Designing a minibinder against a DUF600 family protein

An exposed strand offers backbone hydrogen bonds to almost any sequence, but water can supply those too. A binder has to pair with that strand while fitting its side chains to the charged and greasy groups around it. This is the problem posed by our target, a DUF600 family protein from Micrococcales, or possibly one domain of it. All structures and binding outcomes here are computed, not measured.

The target sequence is MSEPSGLFAEQEAFNTVGSILFGLLVDGDERIEYRSSMTVAGVASKVMAFNPAGRLEAPSGRYNTPDTPYALDRAFKVLRQACYRPGAGTWFSVLVVVQASGAASVEYNYDREVDFSLGGIDPISYVTDQEKFPRNVDQQPEWLKLRLAEGRARLAARDK

The starting binder, 64 residues long, is MENDLSYMTIDGLRFEVKGNNLYLRNEDGKLLIEEEDEEFAEMSDEELIKLFIEIYERYKAARR

Predicted structure:
Amino acid sequence: MSEPSGLFAEQEAFNTVGSILFGLLVDGDERIEYRSSMTVAGVASKVMAFNPAGRLEAPSGRYNTPDTPYALDRAFKVLRQACYRPGAGTWFSVLVVVQASGAASVEYNYDREVDFSLGGIDPISYVTDQEKFPRNVDQQPEWLKLRLAEGRARLAARDK
Amino acid sequence: MENDLSYMTIDGLRFEVKGNNLYLRNEDGKLLIEEEDEEFAEMSDEELIKLFIEIYERYKAARR
Repeated sequence: MSEPSGLFAEQEAFNTVGSILFGLLVDGDERIEYRSSMTVAGVASKVMAFNPAGRLEAPSGRYNTPDTPYALDRAFKVLRQACYRPGAGTWFSVLVVVQASGAASVEYNYDREVDFSLGGIDPISYVTDQEKFPRNVDQQPEWLKLRLAEGRARLAARDK
Repeated sequence: MENDLSYMTIDGLRFEVKGNNLYLRNEDGKLLIEEEDEEFAEMSDEELIKLFIEIYERYKAARR
């Protein structure tokens, strides 16, 4: 059975992600910023809870790194599926910001090459992603076409 | 602090570094590997990701 997608599924999945992130806020936190890059094969994530008393420092302020529950990973997989548009794929990276007020926002990256680092996730991961979340060729940026060609060649070499 | 990567997953395995401790867990949260090294806190995100991939490959090889 395929995963739900569309506008309502997208909103429901985003509300779940936002609710989990909101639950990570502690006293004194002003907001939480969740950034990740994803394919079906893996995730790399940076989560920052901004707090003037934070132990760590970034150009945008001091912060702490909260523990993230496994439910958050699952919620983002649902969100990624819900954002799938037939022929246009789904996003490769996301920024979600949840304010202490409860206000939440999201920015998706469908087309820019992510800085992976998940580069140990070899090009085969993009082939698998294309199988699950297909993009028509005219919707594939050049960097993605190159990664797909690389991944297909690597798969062909392994299957011999 | 040289890194701010919270976690990375590769094919269902979850890697984290917290301070000087590196953790590898499976999908159910079971701890599979725990290592302590002062160098972990000094590694960049890029260095940590390379280390996680190396550990992943060794883990896969040892279980075949």

The binder's first strand lies along the target strand containing Val43 and Ser45, and its second reaches toward target Asp67, Tyr70 and Asp73. Every substitution is made in the binder, on the best design so far, called the parent.

Would changing asparagine 3 to arginine make predicted binding weaker or stronger than the parent's? Weaker, most likely. Binder Asn3, in the first strand, has no lasting contact with the target, and the mutant cannot be placed reliably, so contacts do not explain the loss.

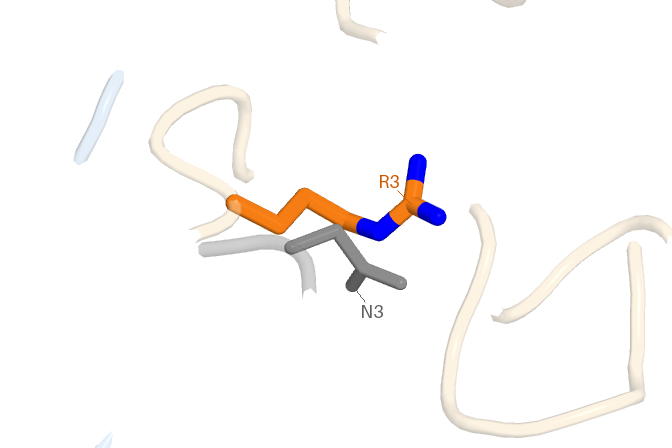
Asparagine 3 to arginine, with the old side chain gray and the new one orange; target residues, blue in close-ups, are too distant to appear here. In every panel, a dashed line is a polar contact in that particular model; the description keeps to bonds found in a majority of the models.

Is methionine 1 to serine a predicted improvement or a regression? Neither; it performs on par, and the parent stays. Binder Met1 rests against target Leu56, a contact the small serine gives up. New hydrogen bonds elsewhere, to target Tyr34 and Tyr70, may compensate.

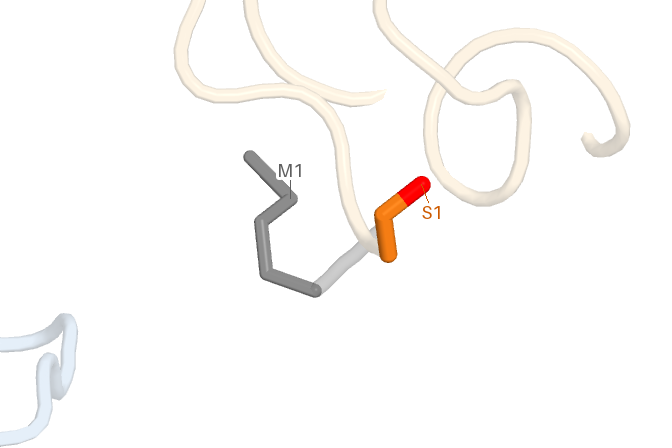
Methionine 1 to serine, with the old binder laid onto the new pose and no target residue near enough to draw.

Is the tyrosine 7 to glutamate mutant expected to bind worse than the parent? Yes, far worse. From the first strand, binder Tyr7 lies against target Val43, Ser45, Thr68 and Asp73, and hydrogen bonds to that aspartate. The mutant finds no convincing position, plausibly because it loses the ring and brings a negative charge toward another.

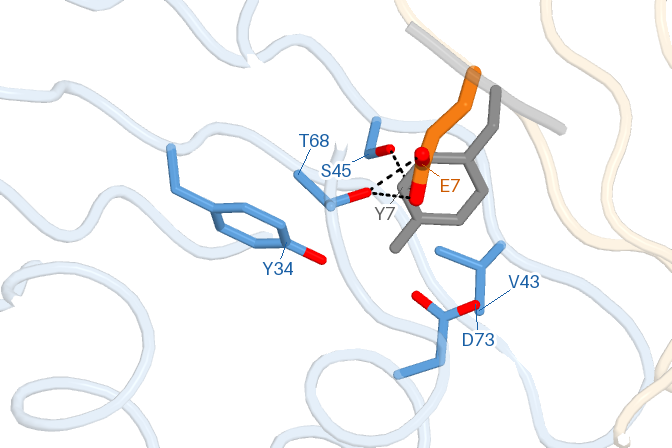
Tyrosine 7 to glutamate, beside target Tyr34, Val43, Ser45, Thr68 and Asp73.

Would methionine 1 to tyrosine, aspartate 4 to valine and arginine 25 to valine together weaken or strengthen binding? Weaken it, the prediction says. Binder Val4 still touches target Lys46 but cannot keep the aspartate's salt bridge. Binder Tyr1 trades packing on target Leu56 for glancing contacts, and position 25, in the third strand, stops brushing target Tyr70. No single substitution can be blamed.

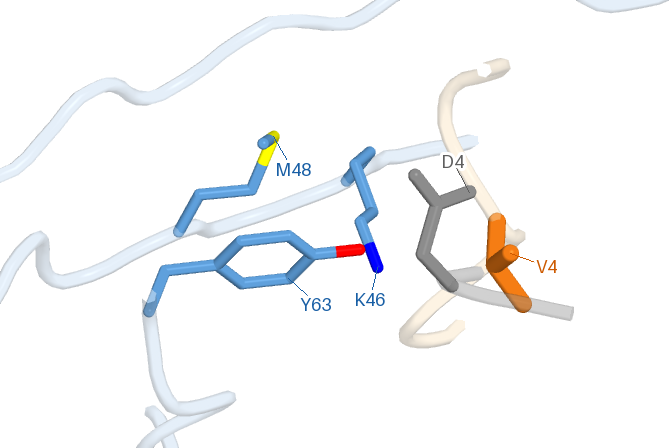
Aspartate 4 to valine, beside target Lys46, Met48 and Tyr63.

Is combining serine 6 to lysine, tyrosine 7 to serine and glycine 29 to tyrosine an improvement or a regression? A large predicted regression. In the parent, binder Ser6 hydrogen bonds to the backbone of target Ser45 and Val47, while binder loop residue Gly29 grazes target Tyr70. The mutant's placement is uncertain. Losing the ring at position 7 is a likely contributor, though it is not isolated here.

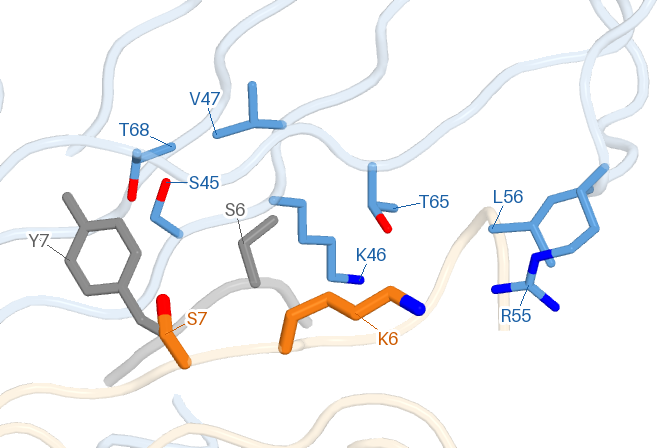
Tyrosine 7 to serine and serine 6 to lysine, laid onto the earlier pose near target Ser45, Lys46, Val47 and Thr68.

Is tyrosine 7 to leucine worse for modelled binding? Yes, it is worse. Leucine is hydrophobic but has neither a flat ring nor a hydroxyl for target Asp73. No dependable bound arrangement emerges, suggesting that greasiness alone is insufficient here.

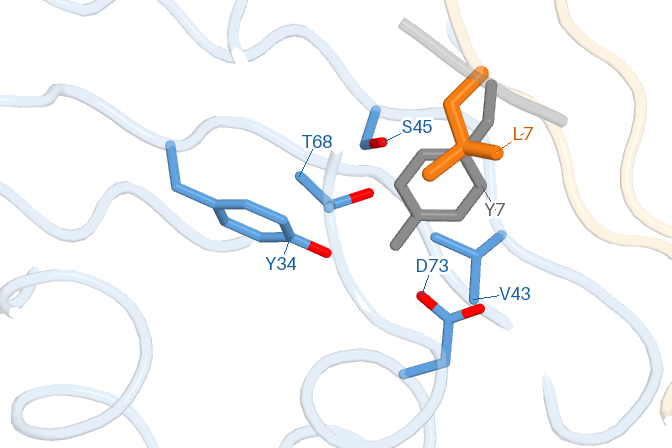
Tyrosine 7 to leucine, among target Tyr34, Val43, Ser45, Thr68 and Asp73.

Would the tyrosine 7 to threonine mutant bind more weakly or more strongly than the parent? Far more weakly, by prediction, and again without a settled position. Threonine has a hydroxyl, but is probably too short to reach target Asp73 or cover the surface under the ring.

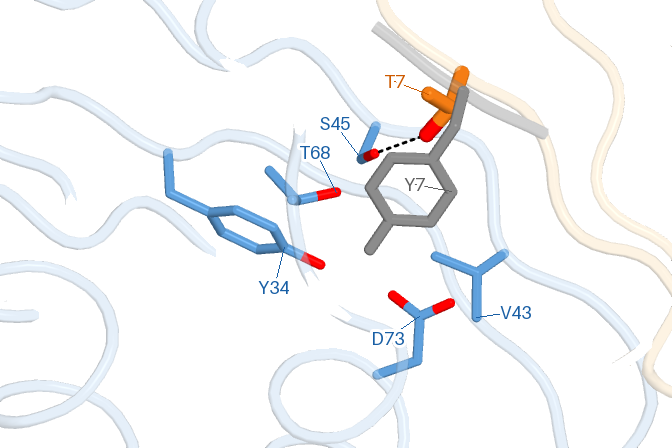
Tyrosine 7 to threonine, with target Tyr34, Val43, Ser45, Thr68 and Asp73.

Do serine 6 to threonine, threonine 9 to isoleucine and lysine 30 to tyrosine add up to an improvement or a regression? A regression in computed binding. Binder Thr6 and Ile9 keep their backbone pairing and add packing, including against target Lys46 and Val43 respectively, while loop position 30 stays out of contact. However, binder Asp4 and Asp45 both lose salt bridges to target Lys46, and binder Glu16 comes near the like charge of target Asp67. These costs may outweigh the packing.

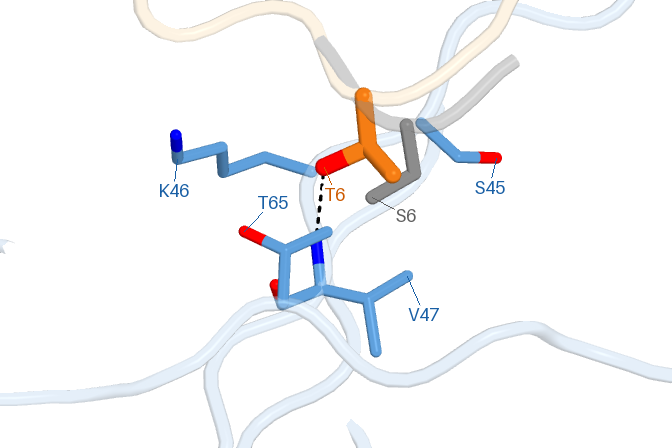
Serine 6 to threonine, beside target Ser45, Lys46, Val47 and Thr65.

Is a mutant with lysine 18 to alanine, asparagine 26 to histidine and glutamate 27 to aspartate worse than the parent? Yes, it is predicted to be far worse. Binder Lys18, in the second strand, forms a salt bridge with target Asp67, whereas the two loop residues only skim target Tyr70. Removing that bridge is a reasonable suspect, but with three substitutions and no trustworthy pose, the cause stays open.

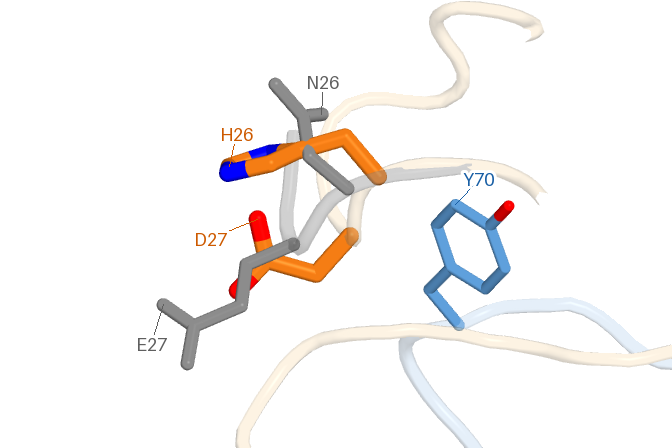
Glutamate 27 to aspartate and asparagine 26 to histidine, near target Tyr70.

Would glutamate 2 to valine give weaker or stronger predicted binding? Stronger, most likely, and this mutant becomes the parent. Binder Glu2 has no steady partner, and Val2 only just reaches target Leu56. So light a touch explains little, though valine's preference for strands may help order this end of the binder.

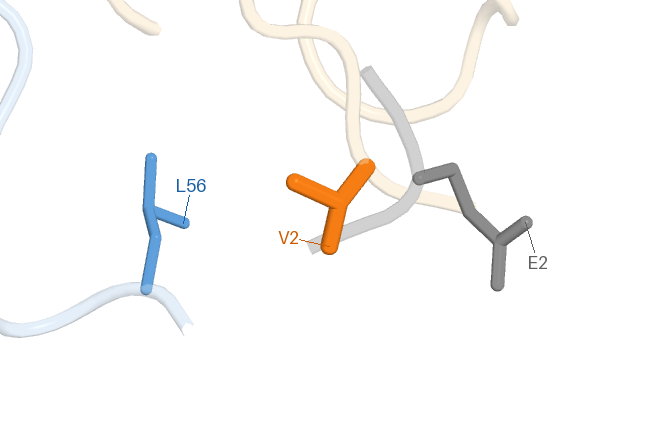
Glutamate 2 to valine, near target Leu56.

Is arginine 25 to alanine an improvement or a regression? Neither; computed binding is about equal, so the arginine stays. Alanine settles against target Tyr70, which arginine merely brushes, and binder Tyr7 gains a hydrogen bond to target Tyr34. Extra contacts need not bring a benefit.

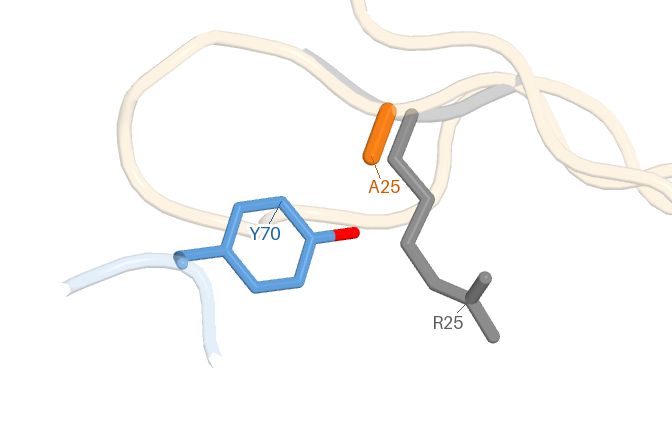
Arginine 25 to alanine, beside target Tyr70.

Is threonine 9 to tryptophan expected to make binding worse? Yes, much worse. Binder Trp9 keeps the backbone pairing with target Val43, packs against it and target Tyr70, and hydrogen bonds to target Asp73. But threonine's additional bond to the Val43 backbone disappears, as does the bond from binder Arg14 to the backbone of target Thr68. The bulky ring may intrude on the arginine's space.

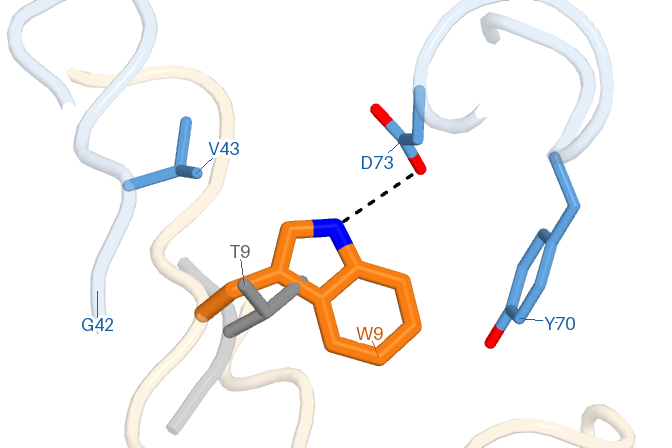
Threonine 9 to tryptophan, among target Gly42, Val43, Tyr70 and Asp73.

Would methionine 8 to glutamate, aspartate 11 to glutamate and glutamate 27 to lysine together weaken or strengthen binding? They are predicted to weaken it greatly. Binder Met8 lies against target Ala44, whereas Glu8, in a shifted pose, sits near target Asp73, which probably repels it. Loop position 11 loses its backbone bond to target Ala41, and position 27 still only grazes target Tyr70. The salt bridge from binder Asp4 to target Lys46 also breaks, so several causes are possible.

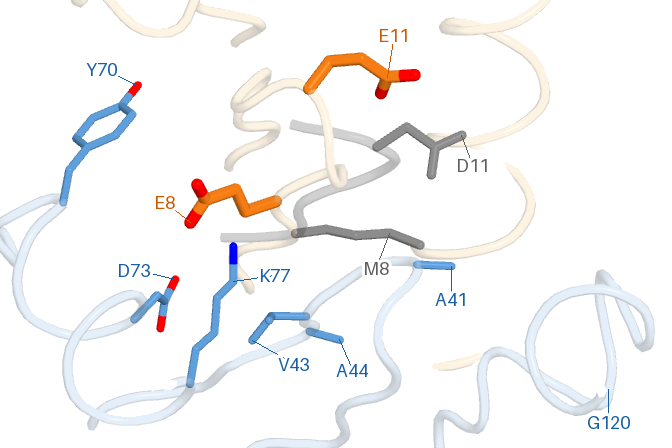
Methionine 8 to glutamate and aspartate 11 to glutamate, with target residues including Ala41, Val43, Ala44 and Asp73.

Is aspartate 4 to asparagine an improvement or a regression in modelled binding? A regression. Binder Asn4 still leans on target Lys46, but loses the salt bridge to it and a hydrogen bond to target Tyr63. Since the two side chains are similar in size, the missing charge is the likely cause.

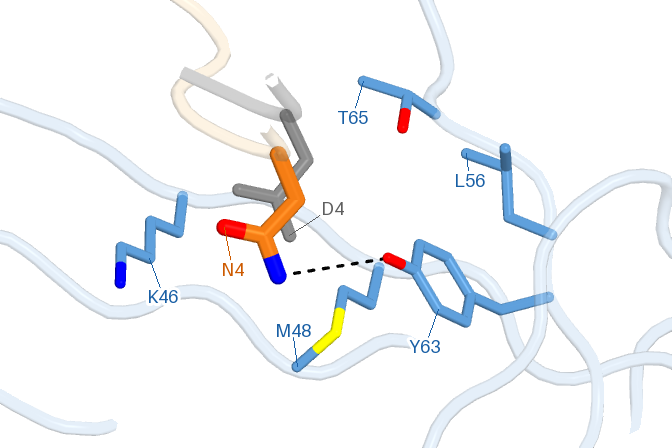
Aspartate 4 to asparagine, near target Lys46, Met48 and Tyr63.

Is the aspartate 4 to glutamate mutant worse than the parent? No, it is predicted to bind better, and Glu4 joins Val2 in the new parent. The longer side chain packs against target Met48 as well as Lys46, although the aspartate's salt bridge and its bond to target Tyr63 are not seen. Greater reach, with a negative charge still near the lysine, may explain the gain.

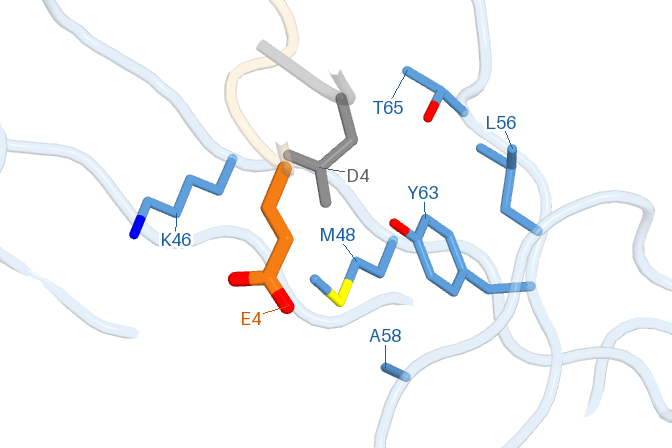
Aspartate 4 to glutamate, near target Lys46, Met48 and Tyr63.

Would arginine 14 to leucine make computed binding weaker or stronger? Far weaker, most likely. From the second strand, binder Arg14 lies against target Tyr70, hydrogen bonds to the backbone of target Thr68 and forms a salt bridge with target Asp73. Leucine keeps only the packing, and the binder also loses contacts with target Ile121. The arginine's charged tip appears to matter greatly.

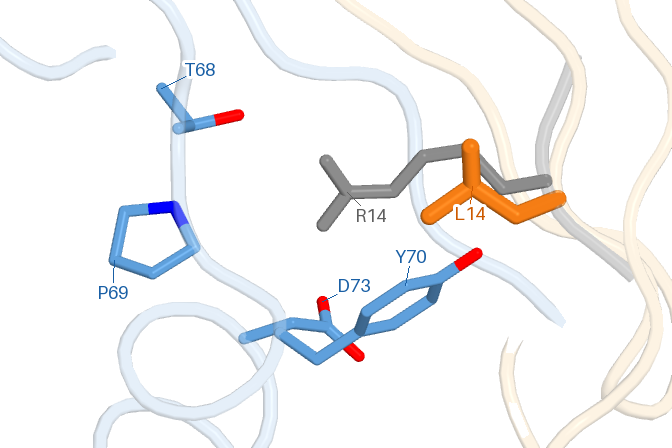
Arginine 14 to leucine, beside target Thr68, Pro69, Tyr70 and Asp73.

Is combining asparagine 3 to arginine, serine 6 to threonine and threonine 9 to isoleucine an improvement or a regression? A predicted improvement, and all three pass into the parent. The pose shifts, and position 3, previously idle, forms a salt bridge with target Asp29, hydrogen bonds to the backbone of target Leu24 and Ala49, and nestles among target Val26, Leu56 and Pro66. Binder Thr6 exchanges the serine's contacts for a hydrogen bond to target Lys46, and binder Ile9 packs against target Val43 and Asp73. Binder Met1 now pairs with target Asn51, and binder Val2 meets target Met48 and Phe50.

Each of these substitutions also occurs in an earlier mutant with weaker predicted binding. Their value seems to depend on one another, on binder Val2 and Glu4, or on both.

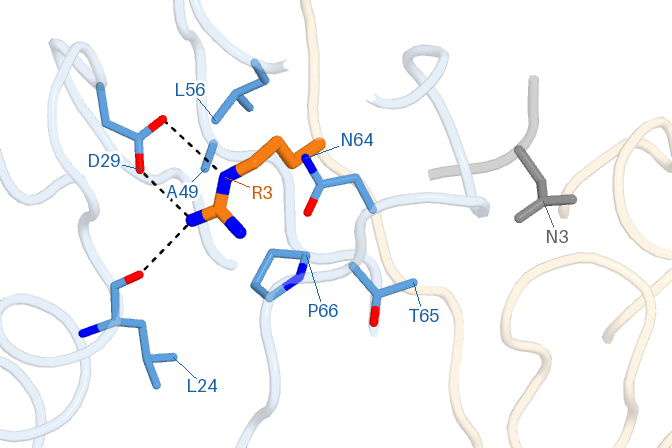
Asparagine 3 to arginine, with the old binder laid onto the new pose, near target Leu24, Asp29, Ala49, Leu56 and Pro66.

Is isoleucine 9 to serine worse for predicted binding? Yes, far worse, so the isoleucine stays. Serine keeps the backbone pairing with target Val43 and hydrogen bonds to target Asp73, but gives up packing on both. Binder Met1, Arg3 and Glu4 lose contacts too, suggesting that the fit here helps seat the whole strand.

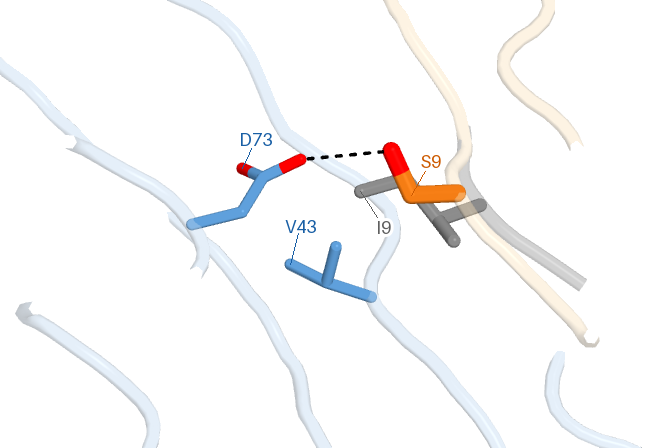
Isoleucine 9 to serine, beside target Val43 and Asp73.

The best design overall carries glutamate 2 to valine, asparagine 3 to arginine, aspartate 4 to glutamate, serine 6 to threonine and threonine 9 to isoleucine. It is predicted to bind far better than the start, with a confidently modelled interface.

Its sequence is MVRELTYMIIDGLRFEVKGNNLYLRNEDGKLLIEEEDEEFAEMSDEELIKLFIEIYERYKAARR

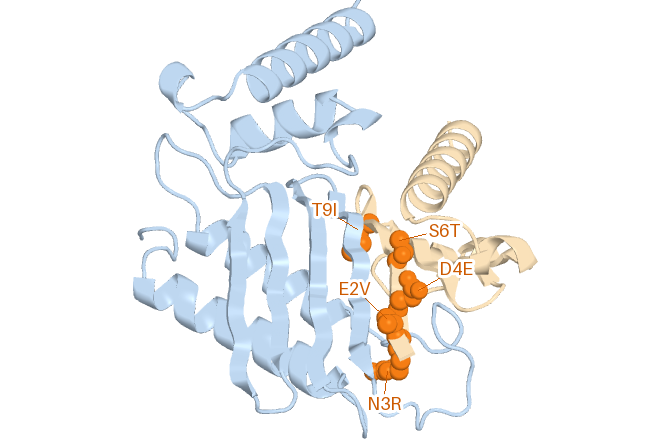
The whole final complex, with the target pale blue, the binder pale orange and side chains that differ from the start as orange spheres.

For this target, the predictions favor a binder strand that pairs with the backbone from target Val43 to Asn51. They favor tyrosine at binder position 7 and arginine at 14, both engaging target Thr68 and Asp73. Position 9 appears to suit a medium, branched side chain, isoleucine in the final pose, and position 4 an acid near target Lys46, preferably glutamate. Valine is favored at position 2, while arginine at 3, reaching target Asp29, is favored only in company with the other retained substitutions. Binder Lys18, opposite target Asp67, seems worth keeping, though it is never tested alone.

The predictions count against replacing binder Tyr7 with a smaller or acidic residue, removing the charge at positions 4 or 14, making position 9 very large or very small, and probably bringing acids close to target Asp67 or Asp73. They favor new contacts that leave the strand well seated and its tyrosine and arginine anchors in place.